Side-chain preferences of a minibinder against a Treponema dehydratase

The target is hydroxymyristoyl-ACP dehydratase from Treponema sp., and the sequence used here may represent a single domain of the protein. Its binding site consists of an exposed strand edge, the adjoining loops and a neighbouring helical surface with several nonpolar side chains.

Target sequence: MYLEKHGIPEEKIINQAENEVLLEVFIPDTCDFFDGHFPEIHLVPAVAQIDMAMHFCKKYFGTECAMVSAKRLKFTSPVKPNSSLHFSLKFNPEKSMVTYKLTSSDGAKGYSNGNFAVNK

Starting minibinder, 67 residues: GIHIRLNLKLDGNRIRAEAVVNRLRYKEQAIRDIYIFALNLARGRPIKSQRLTVDGRRAVLEVTLQN

Predicted complex (target, then binder):
């Protein structure tokens, strides 16, 4: 996966319930996502956002995240370095689906959201 | 609003990555994204063939892996 090469930022739990977590992640400007991936654009790549979401699903829901499909992945605003992000993750075990949403810490700005199928 | 919408599927040795953008200025970024996602889904397996189809605000990358 993309983040196996680049390291995963440490998260803090804001809220946790059965099959739901809300996490805060700080993306420092020293994060090596930015190391020449898009040299004139210092933004968190879409693939890094999805890889973080899948990593957190494995950590918090025990899903085996070989992603077999992802639907309606929407990228709505660029994520700048030195940003604090909120990851909202909701697992539906009956459908083996995760819904994620990535926003600014105050919730005012949406960065991305979508659904992906996971294996148990 | 939505800048880029992606749909991704891995089915055996076949990958389909589709992007739709709301403005043409995002198309170059979306094409880079679907290539990067396809490489991530390939997990280092060799590519047998690939095809990029671009039509308006839509780009589709189809990849067949060797193994």
């Amino acid at each position: 996966m993309y983040l196996e090469k680049h390291g995963i930022p440490e998260e803090k739990i804001i809220n946790q319930a059965e099959n739901e977590v809300l996490l805060e992640v700080f993306i420092p400007d020293t994060c090596d996502f930015f190391d020449g991936h898009f040299p004139e654009i210092h933004l968190v790549p879409a693939v890094a956002q999805i890889d973080m979401a899948m990593h957190f699903c494995k950590k918090y829901f025990g899903t085996e995240c070989a992603m077999v499909s992802a639907k309606r992945l929407k990228f709505t605003s660029p994520v700048k370095p030195n940003s604090s992000l909120h990851f909202s993750l909701k697992f539906n075990p009956e459908k083996s689906m995760v819904t994620y949403k990535l926003t600014s810490s105050d919730g005012a700005k949406g960065y991305s959201n979508g659904n992906f199928a996971v294996n148990k | 609003g939505i800048h880029i919408r992606l749909n991704l599927k891995l089915d055996g040795n076949r990958i389909r990555a589709e992007a739709v953008v709301n403005r043409l200025r995002y198309k170059e970024q979306a094409i880079r994204d679907i290539y990067i996602f396809a490489l991530n889904l390939a997990r280092g397996r060799p590519i047998k063939s690939q095809r990029l189809t671009v039509d308006g605000r839509r780009a589709v990358l189809e990849v067949t892996l060797q193994n």

All structures and effects on binding described here are computed, and none has been measured. In the starting design, the binder's first strand pairs through backbone hydrogen bonds with target V68, A70, L73 and F75, while its first helix lies against target A46, V47, I50 and M67. Each variant is built on the running best, initially the starting design, and compared with it. Residues belong to the binder unless identified as the target's.

The binder is changed by L6I, and what follows is a predicted enhancement of binding. The leucine, in the pairing strand, lies against target L73 and F75. Isoleucine keeps the backbone hydrogen bond to target L73 but packs only against F75, which the binder's helix now also reaches through F37. The gain may reflect a better fit around this aromatic ring. L6I is carried forward.

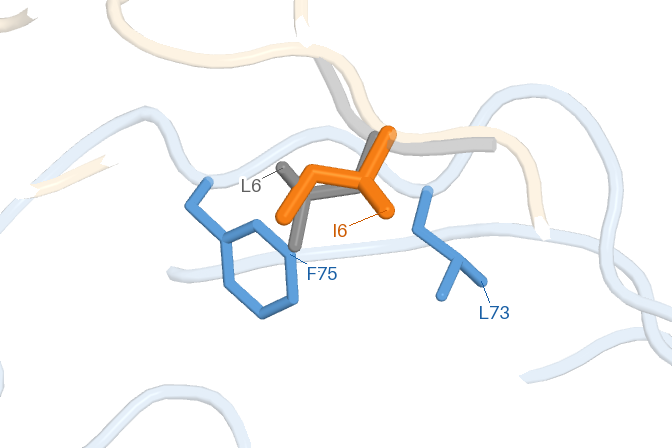
L6I beside target L73 and F75, with the old side chain in gray, the new one in orange and target residues in blue. Throughout, dashed lines are the polar contacts of just the one model drawn; a bond that most other predictions lack is treated as absent in the text.

What the L8I variant is predicted to do to binding, relative to the running best, is reduce it. Either residue at this strand position touches target A70 and hydrogen bonds to its backbone. Elsewhere, F37 loses target F75 as I4 gains it, and R5 leaves target R72. The local contacts do not explain the decline, and L8 stays.

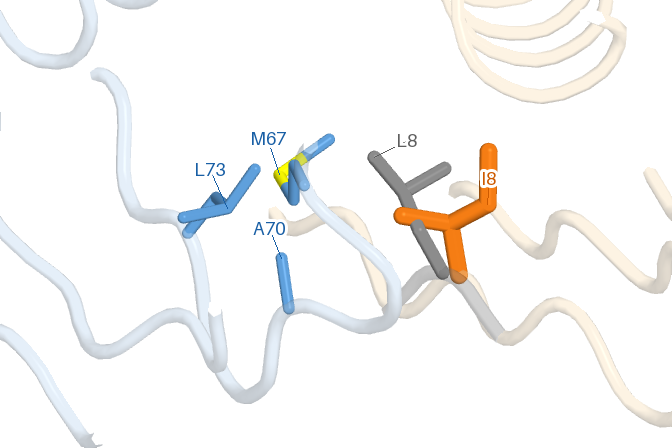
L8I beside target M67, A70 and L73.

If L41I is introduced into the binder's helix, binding is expected to stay about the same. Both isomers rest on target M67, offering similar nonpolar surfaces to the methionine. New contacts of I36 with target F38 and of N40 with target Y2 bring no evident advantage, so L41 is retained.

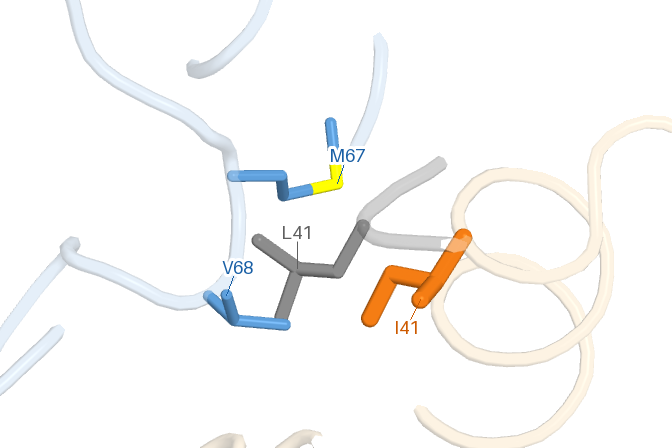
L41I with target M67 and V68.

Consider I2M, which helps binding in the model. Isoleucine in this N-terminal loop touches target K74 and T76, whereas methionine lies along target F75, T76 and S77. The adjacent H3 gives up its packing and hydrogen bond with target T76 and meets target K74. The longer, more flexible methionine probably follows the target's loop more closely, and it joins the running best.

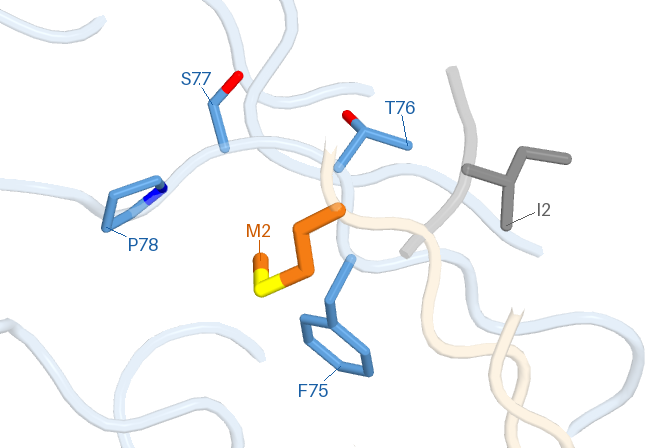
I2M near target F75, T76, S77 and P78, with the old binder laid onto the new pose.

The swap R5W is followed by an impairment of computed binding. Arginine at this strand position lies against target R72, while tryptophan leans on target K74 instead. Despite gains at I6 and N40, M2 loses target F75 and L41 loses target M67. The bulky indole may be accommodated at a cost to packing elsewhere, and the swap is dropped.

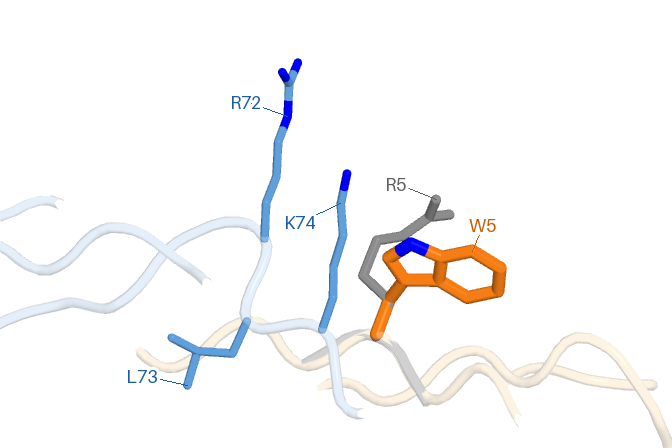
R5W opposite target R72, L73 and K74.

The predicted effect of R5E is to improve binding. Where arginine touches only target R72, glutamate contacts both R72 and K74. N40 also gains a hydrogen bond to the backbone of target Y2 and a contact with target V47. Removing a positive charge from between two basic side chains plausibly relieves repulsion. R5E is kept.

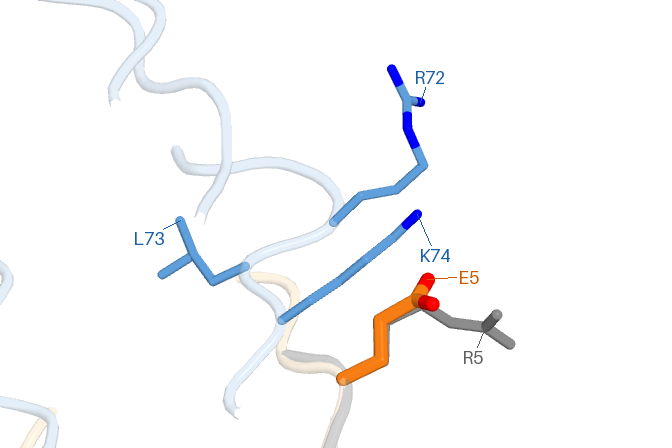
R5E opposite target R72, L73 and K74.

If L8E is introduced, binding is expected to weaken greatly. Glutamate preserves the backbone hydrogen bond to target A70 but loses the leucine's packing against that residue. A carboxylate is costly to remove from water, and an alanine offers it no compensation, which probably accounts for the penalty. The running best is unchanged.

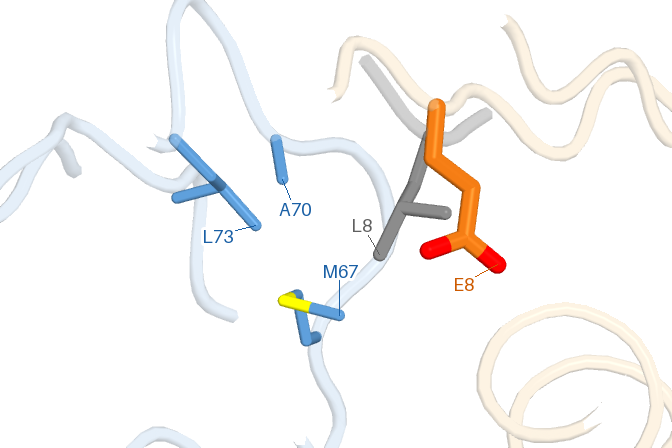
L8E beside target M67, A70 and L73.

Take next L8E/L10M, which badly hurts modelled binding. The backbone partner of position 8 moves from target A70 to K71, and that of position 10 from target V68 to S69. E8 forms a salt bridge with target K71, but E5 and N7 lose their hold on target R72. The ion pair apparently cannot offset the altered strand pairing and lost leucine packing. Neither swap is kept.

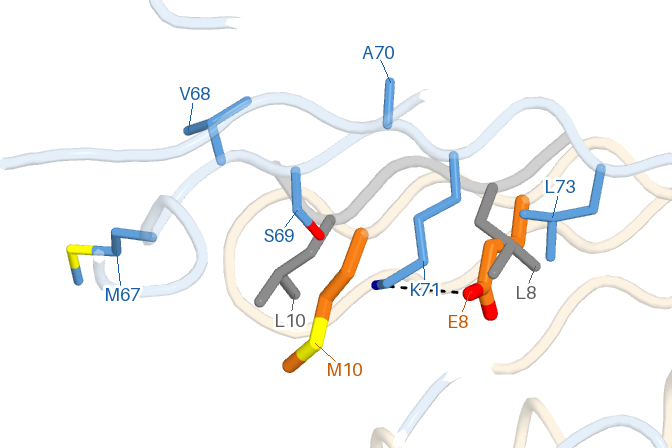
L8E/L10M along target M67, V68, S69, A70, K71 and L73.

The strand is changed by I4Q/K9Y, and the predicted consequence is weaker binding. Glutamine keeps the backbone bond to target F75 and adds side-chain contact with it, while tyrosine, like the lysine before it, only grazes target V68 and S69. M2 lifts away from target T76 and S77, and H3 from target K74. This disturbance of the loop may explain the loss, though neither swap can be singled out. Both are set aside.

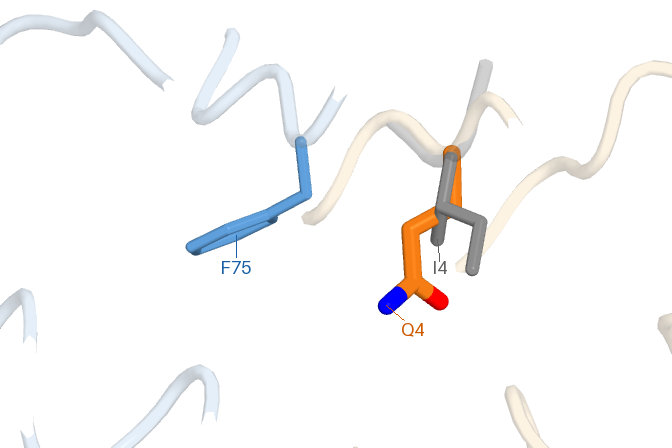
The I4Q swap beside target F75.

What H3E does to computed binding is essentially nothing. The loop histidine rests against target K74, and glutamate replaces that contact with a salt bridge. Ion pairs open to water often yield little net energy, which may be the case here. H3 remains.

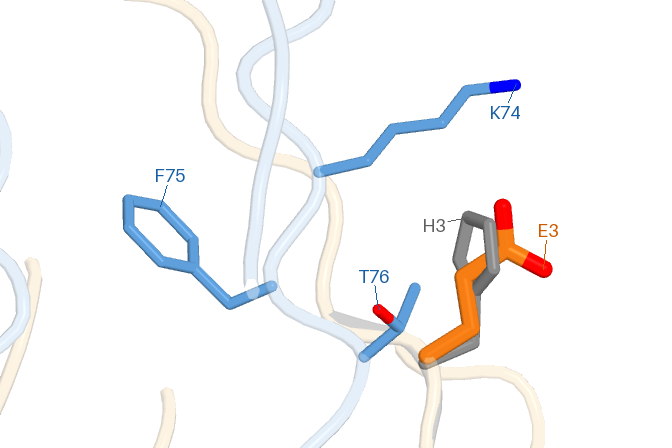
H3E near target K74, F75 and T76.

With I4Y in the binder, binding is predicted to weaken. Tyrosine retains the backbone bond to target F75 and adds packing against it, but M2 loses target T76 and H3 loses target K74. The variant containing Q4 shows the same losses, suggesting that a longer side chain here unsettles the preceding loop. I4 is retained.

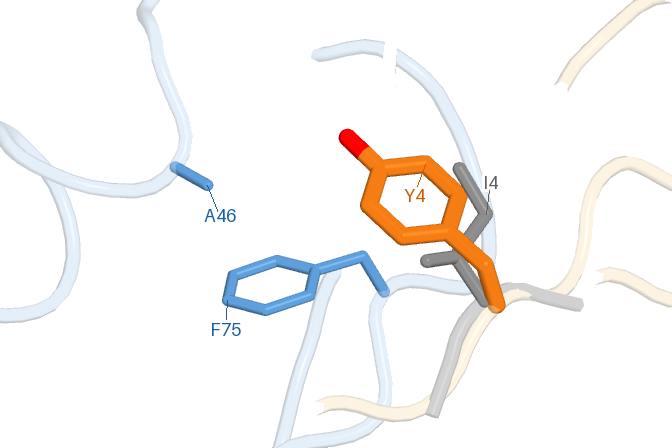
I4Y with target A46 and F75.

Turning to H3V, the model shows no real change in binding. Valine gives up the histidine's contact with target K74 and scarcely reaches target F75 and T76. Together with H3E, this suggests that the side chain at position 3 contributes little. The swap is not adopted.

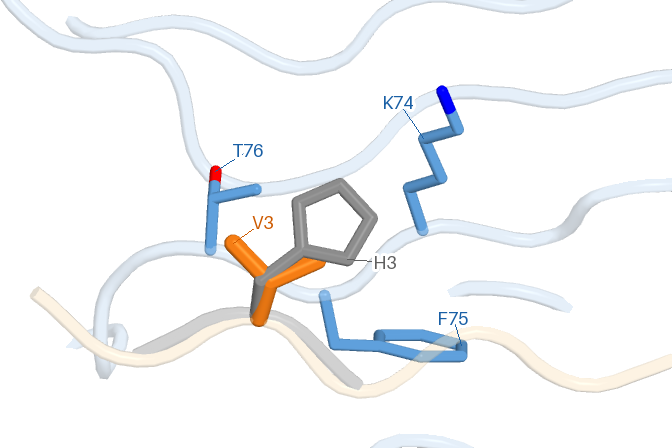
H3V near target K74, F75 and T76.

The helix is changed by I36D/N40M, and what follows is stronger predicted binding. N40 touches target M1 and V47 and hydrogen bonds to target Y2 and D51. Methionine exchanges this arrangement for nonpolar packing against target V47 and M54. Aspartate keeps the isoleucine's contact with target V47, while D33 gains target A46 and L10 gains packing with target V68. Better coverage of the hydrophobic helical surface is a plausible cause, but the credit belongs to the pair, and both swaps are carried forward.

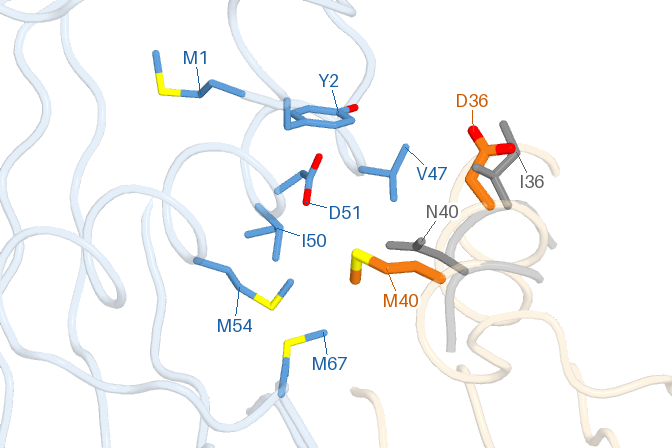
I36D/N40M among target M1, Y2, V47, I50, D51, M54 and M67.

Relative to this running best, L8V does essentially nothing to predicted binding. Leucine here touches target M67 and A70, while the shorter valine keeps only A70, along with the backbone bond. Valine branches at the same carbon as isoleucine, so branching alone cannot explain the result for L8I, which arises in a different background. L8 stays.

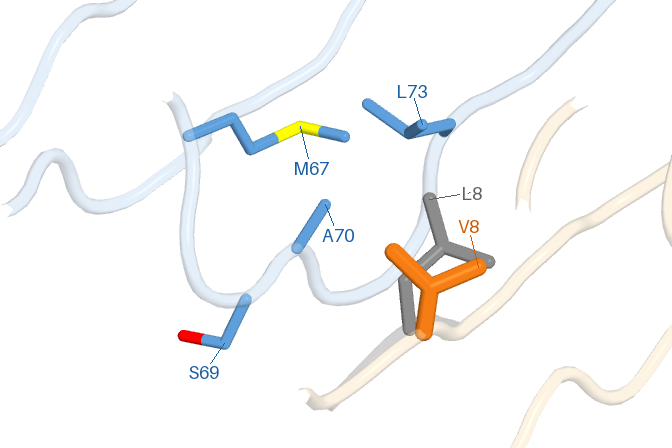
L8V beside target M67, S69, A70 and L73.

If I4T/I6M is introduced, binding is expected to remain much as it is. Threonine, close to isoleucine in shape, preserves the backbone bond to target F75. Methionine still covers that ring and pairs with the backbone of target R72 as well as L73. The strand's main interactions appear to survive, and the pair is not taken up.

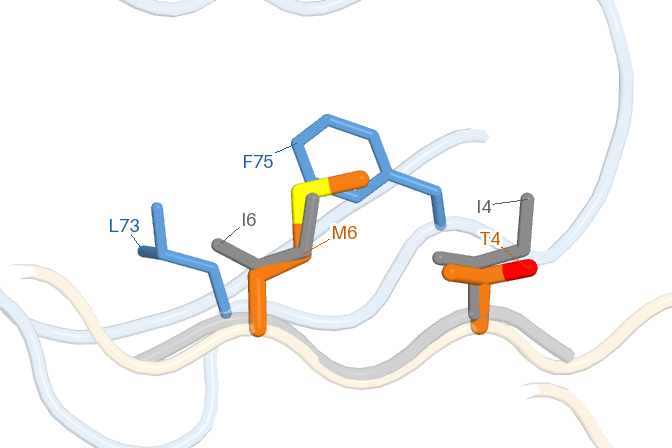
I4T/I6M against target L73 and F75.

Consider M2R/D36T, which hurts binding in the model. Arginine abandons the methionine's packing against target T76 and S77 and makes only glancing contact with that region. Threonine touches target V47 as aspartate does, although D33 loses target A46. The lost loop packing is a likely contributor, but the two effects are not separated. Both swaps are discarded.

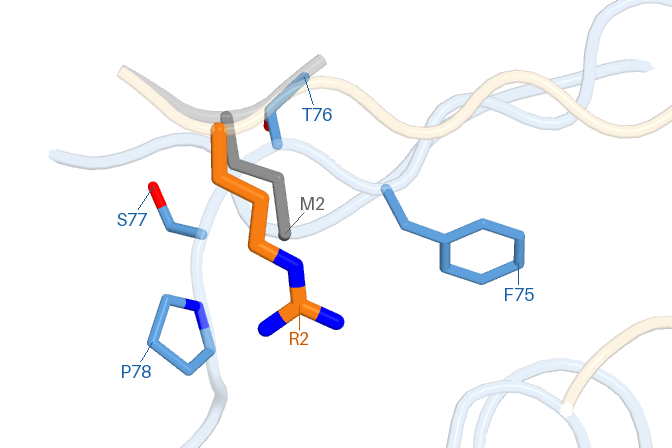
The M2R swap near target F75, T76, S77 and P78.

Changing the binder by E5F has no net effect on computed binding. Glutamate in the running best forms a salt bridge with target R72, whereas phenylalanine lies against both target R72 and K74. Packing of the ring along these long side chains may compensate for the lost ion pair, so a negative charge seems dispensable. E5 is retained.

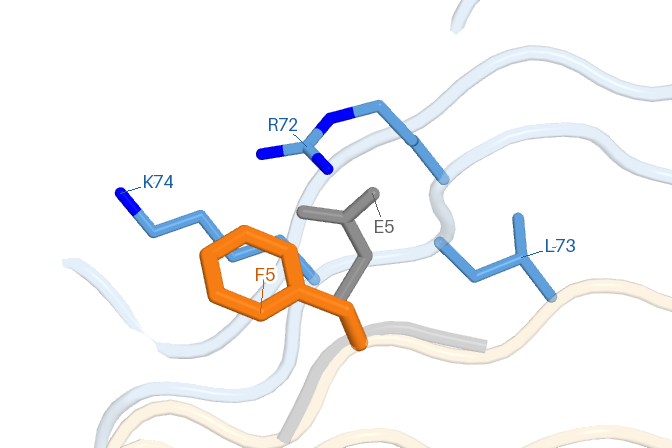
E5F opposite target R72, L73 and K74.

What L8R is predicted to do to binding is reduce it sharply. Arginine loses the packing against target M67 and A70 and the backbone bond to A70, and merely brushes target V68. The binder shifts, so that I4 pairs with target L73 and M2 takes over target F75. As with glutamate, a charged side chain appears poorly suited to this nonpolar patch, and the swap is rejected.

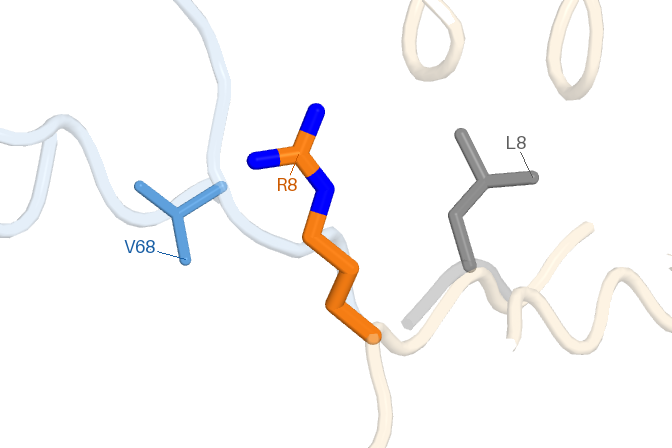
L8R near target V68, with the old binder laid onto the new pose.

If I6V is introduced, modelled binding stays about the same. Valine keeps the isoleucine's packing against target F75 and its backbone bond to target L73, and adds pairing with target R72. A smaller nonpolar side chain seems sufficient but offers no advantage, so I6 remains.

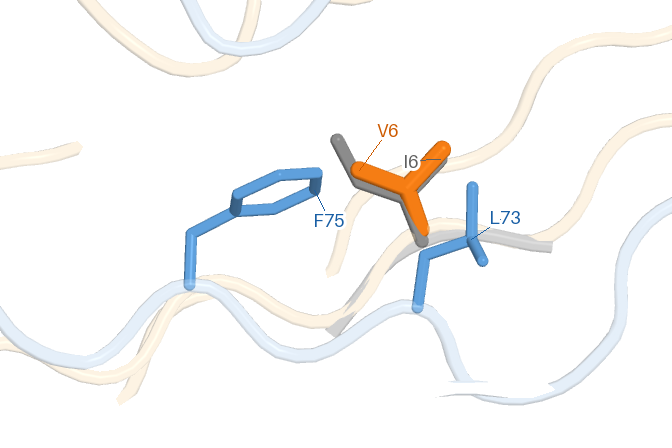
I6V against target L73 and F75.

The best design overall carries I2M/R5E/L6I/I36D/N40M. It is predicted to bind far better than the starting design, and its interface is modelled with confidence.

Final sequence: GMHIEINLKLDGNRIRAEAVVNRLRYKEQAIRDIYDFALMLARGRPIKSQRLTVDGRRAVLEVTLQN

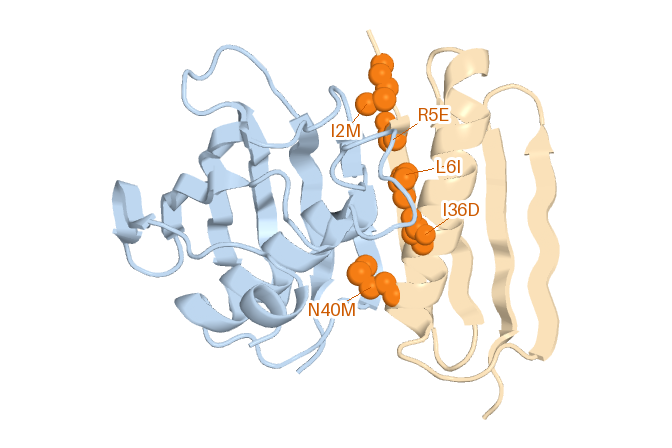
The final complex, with the target in pale blue, the binder in pale orange and the side chains that differ from the start as orange spheres.

The predictions favor a binder that pairs its strand with the target's edge, using the backbone of positions 4, 6, 8 and 10 against target F75, L73, A70 and V68. Position 8 is the most sensitive of those varied and calls for leucine or valine beside target A70, with isoleucine faring worse than leucine. At position 6, isoleucine is preferred to leucine over target F75, and valine, or methionine alongside T4, does about as well. Position 4 suits a compact side chain. Position 5, facing target R72 and K74, accepts glutamate or phenylalanine, while position 3 tolerates varied chemistry.

Around the strand, the predictions favor methionine at position 2 against target T76 and S77, and a helix that presents nonpolar F37, M40 and L41 to target V47, I50, M54 and M67, with M40 supported only in combination with D36. They disfavor arginine or tryptophan at position 5, tyrosine at position 4 and, most strongly, a charge of either sign at position 8.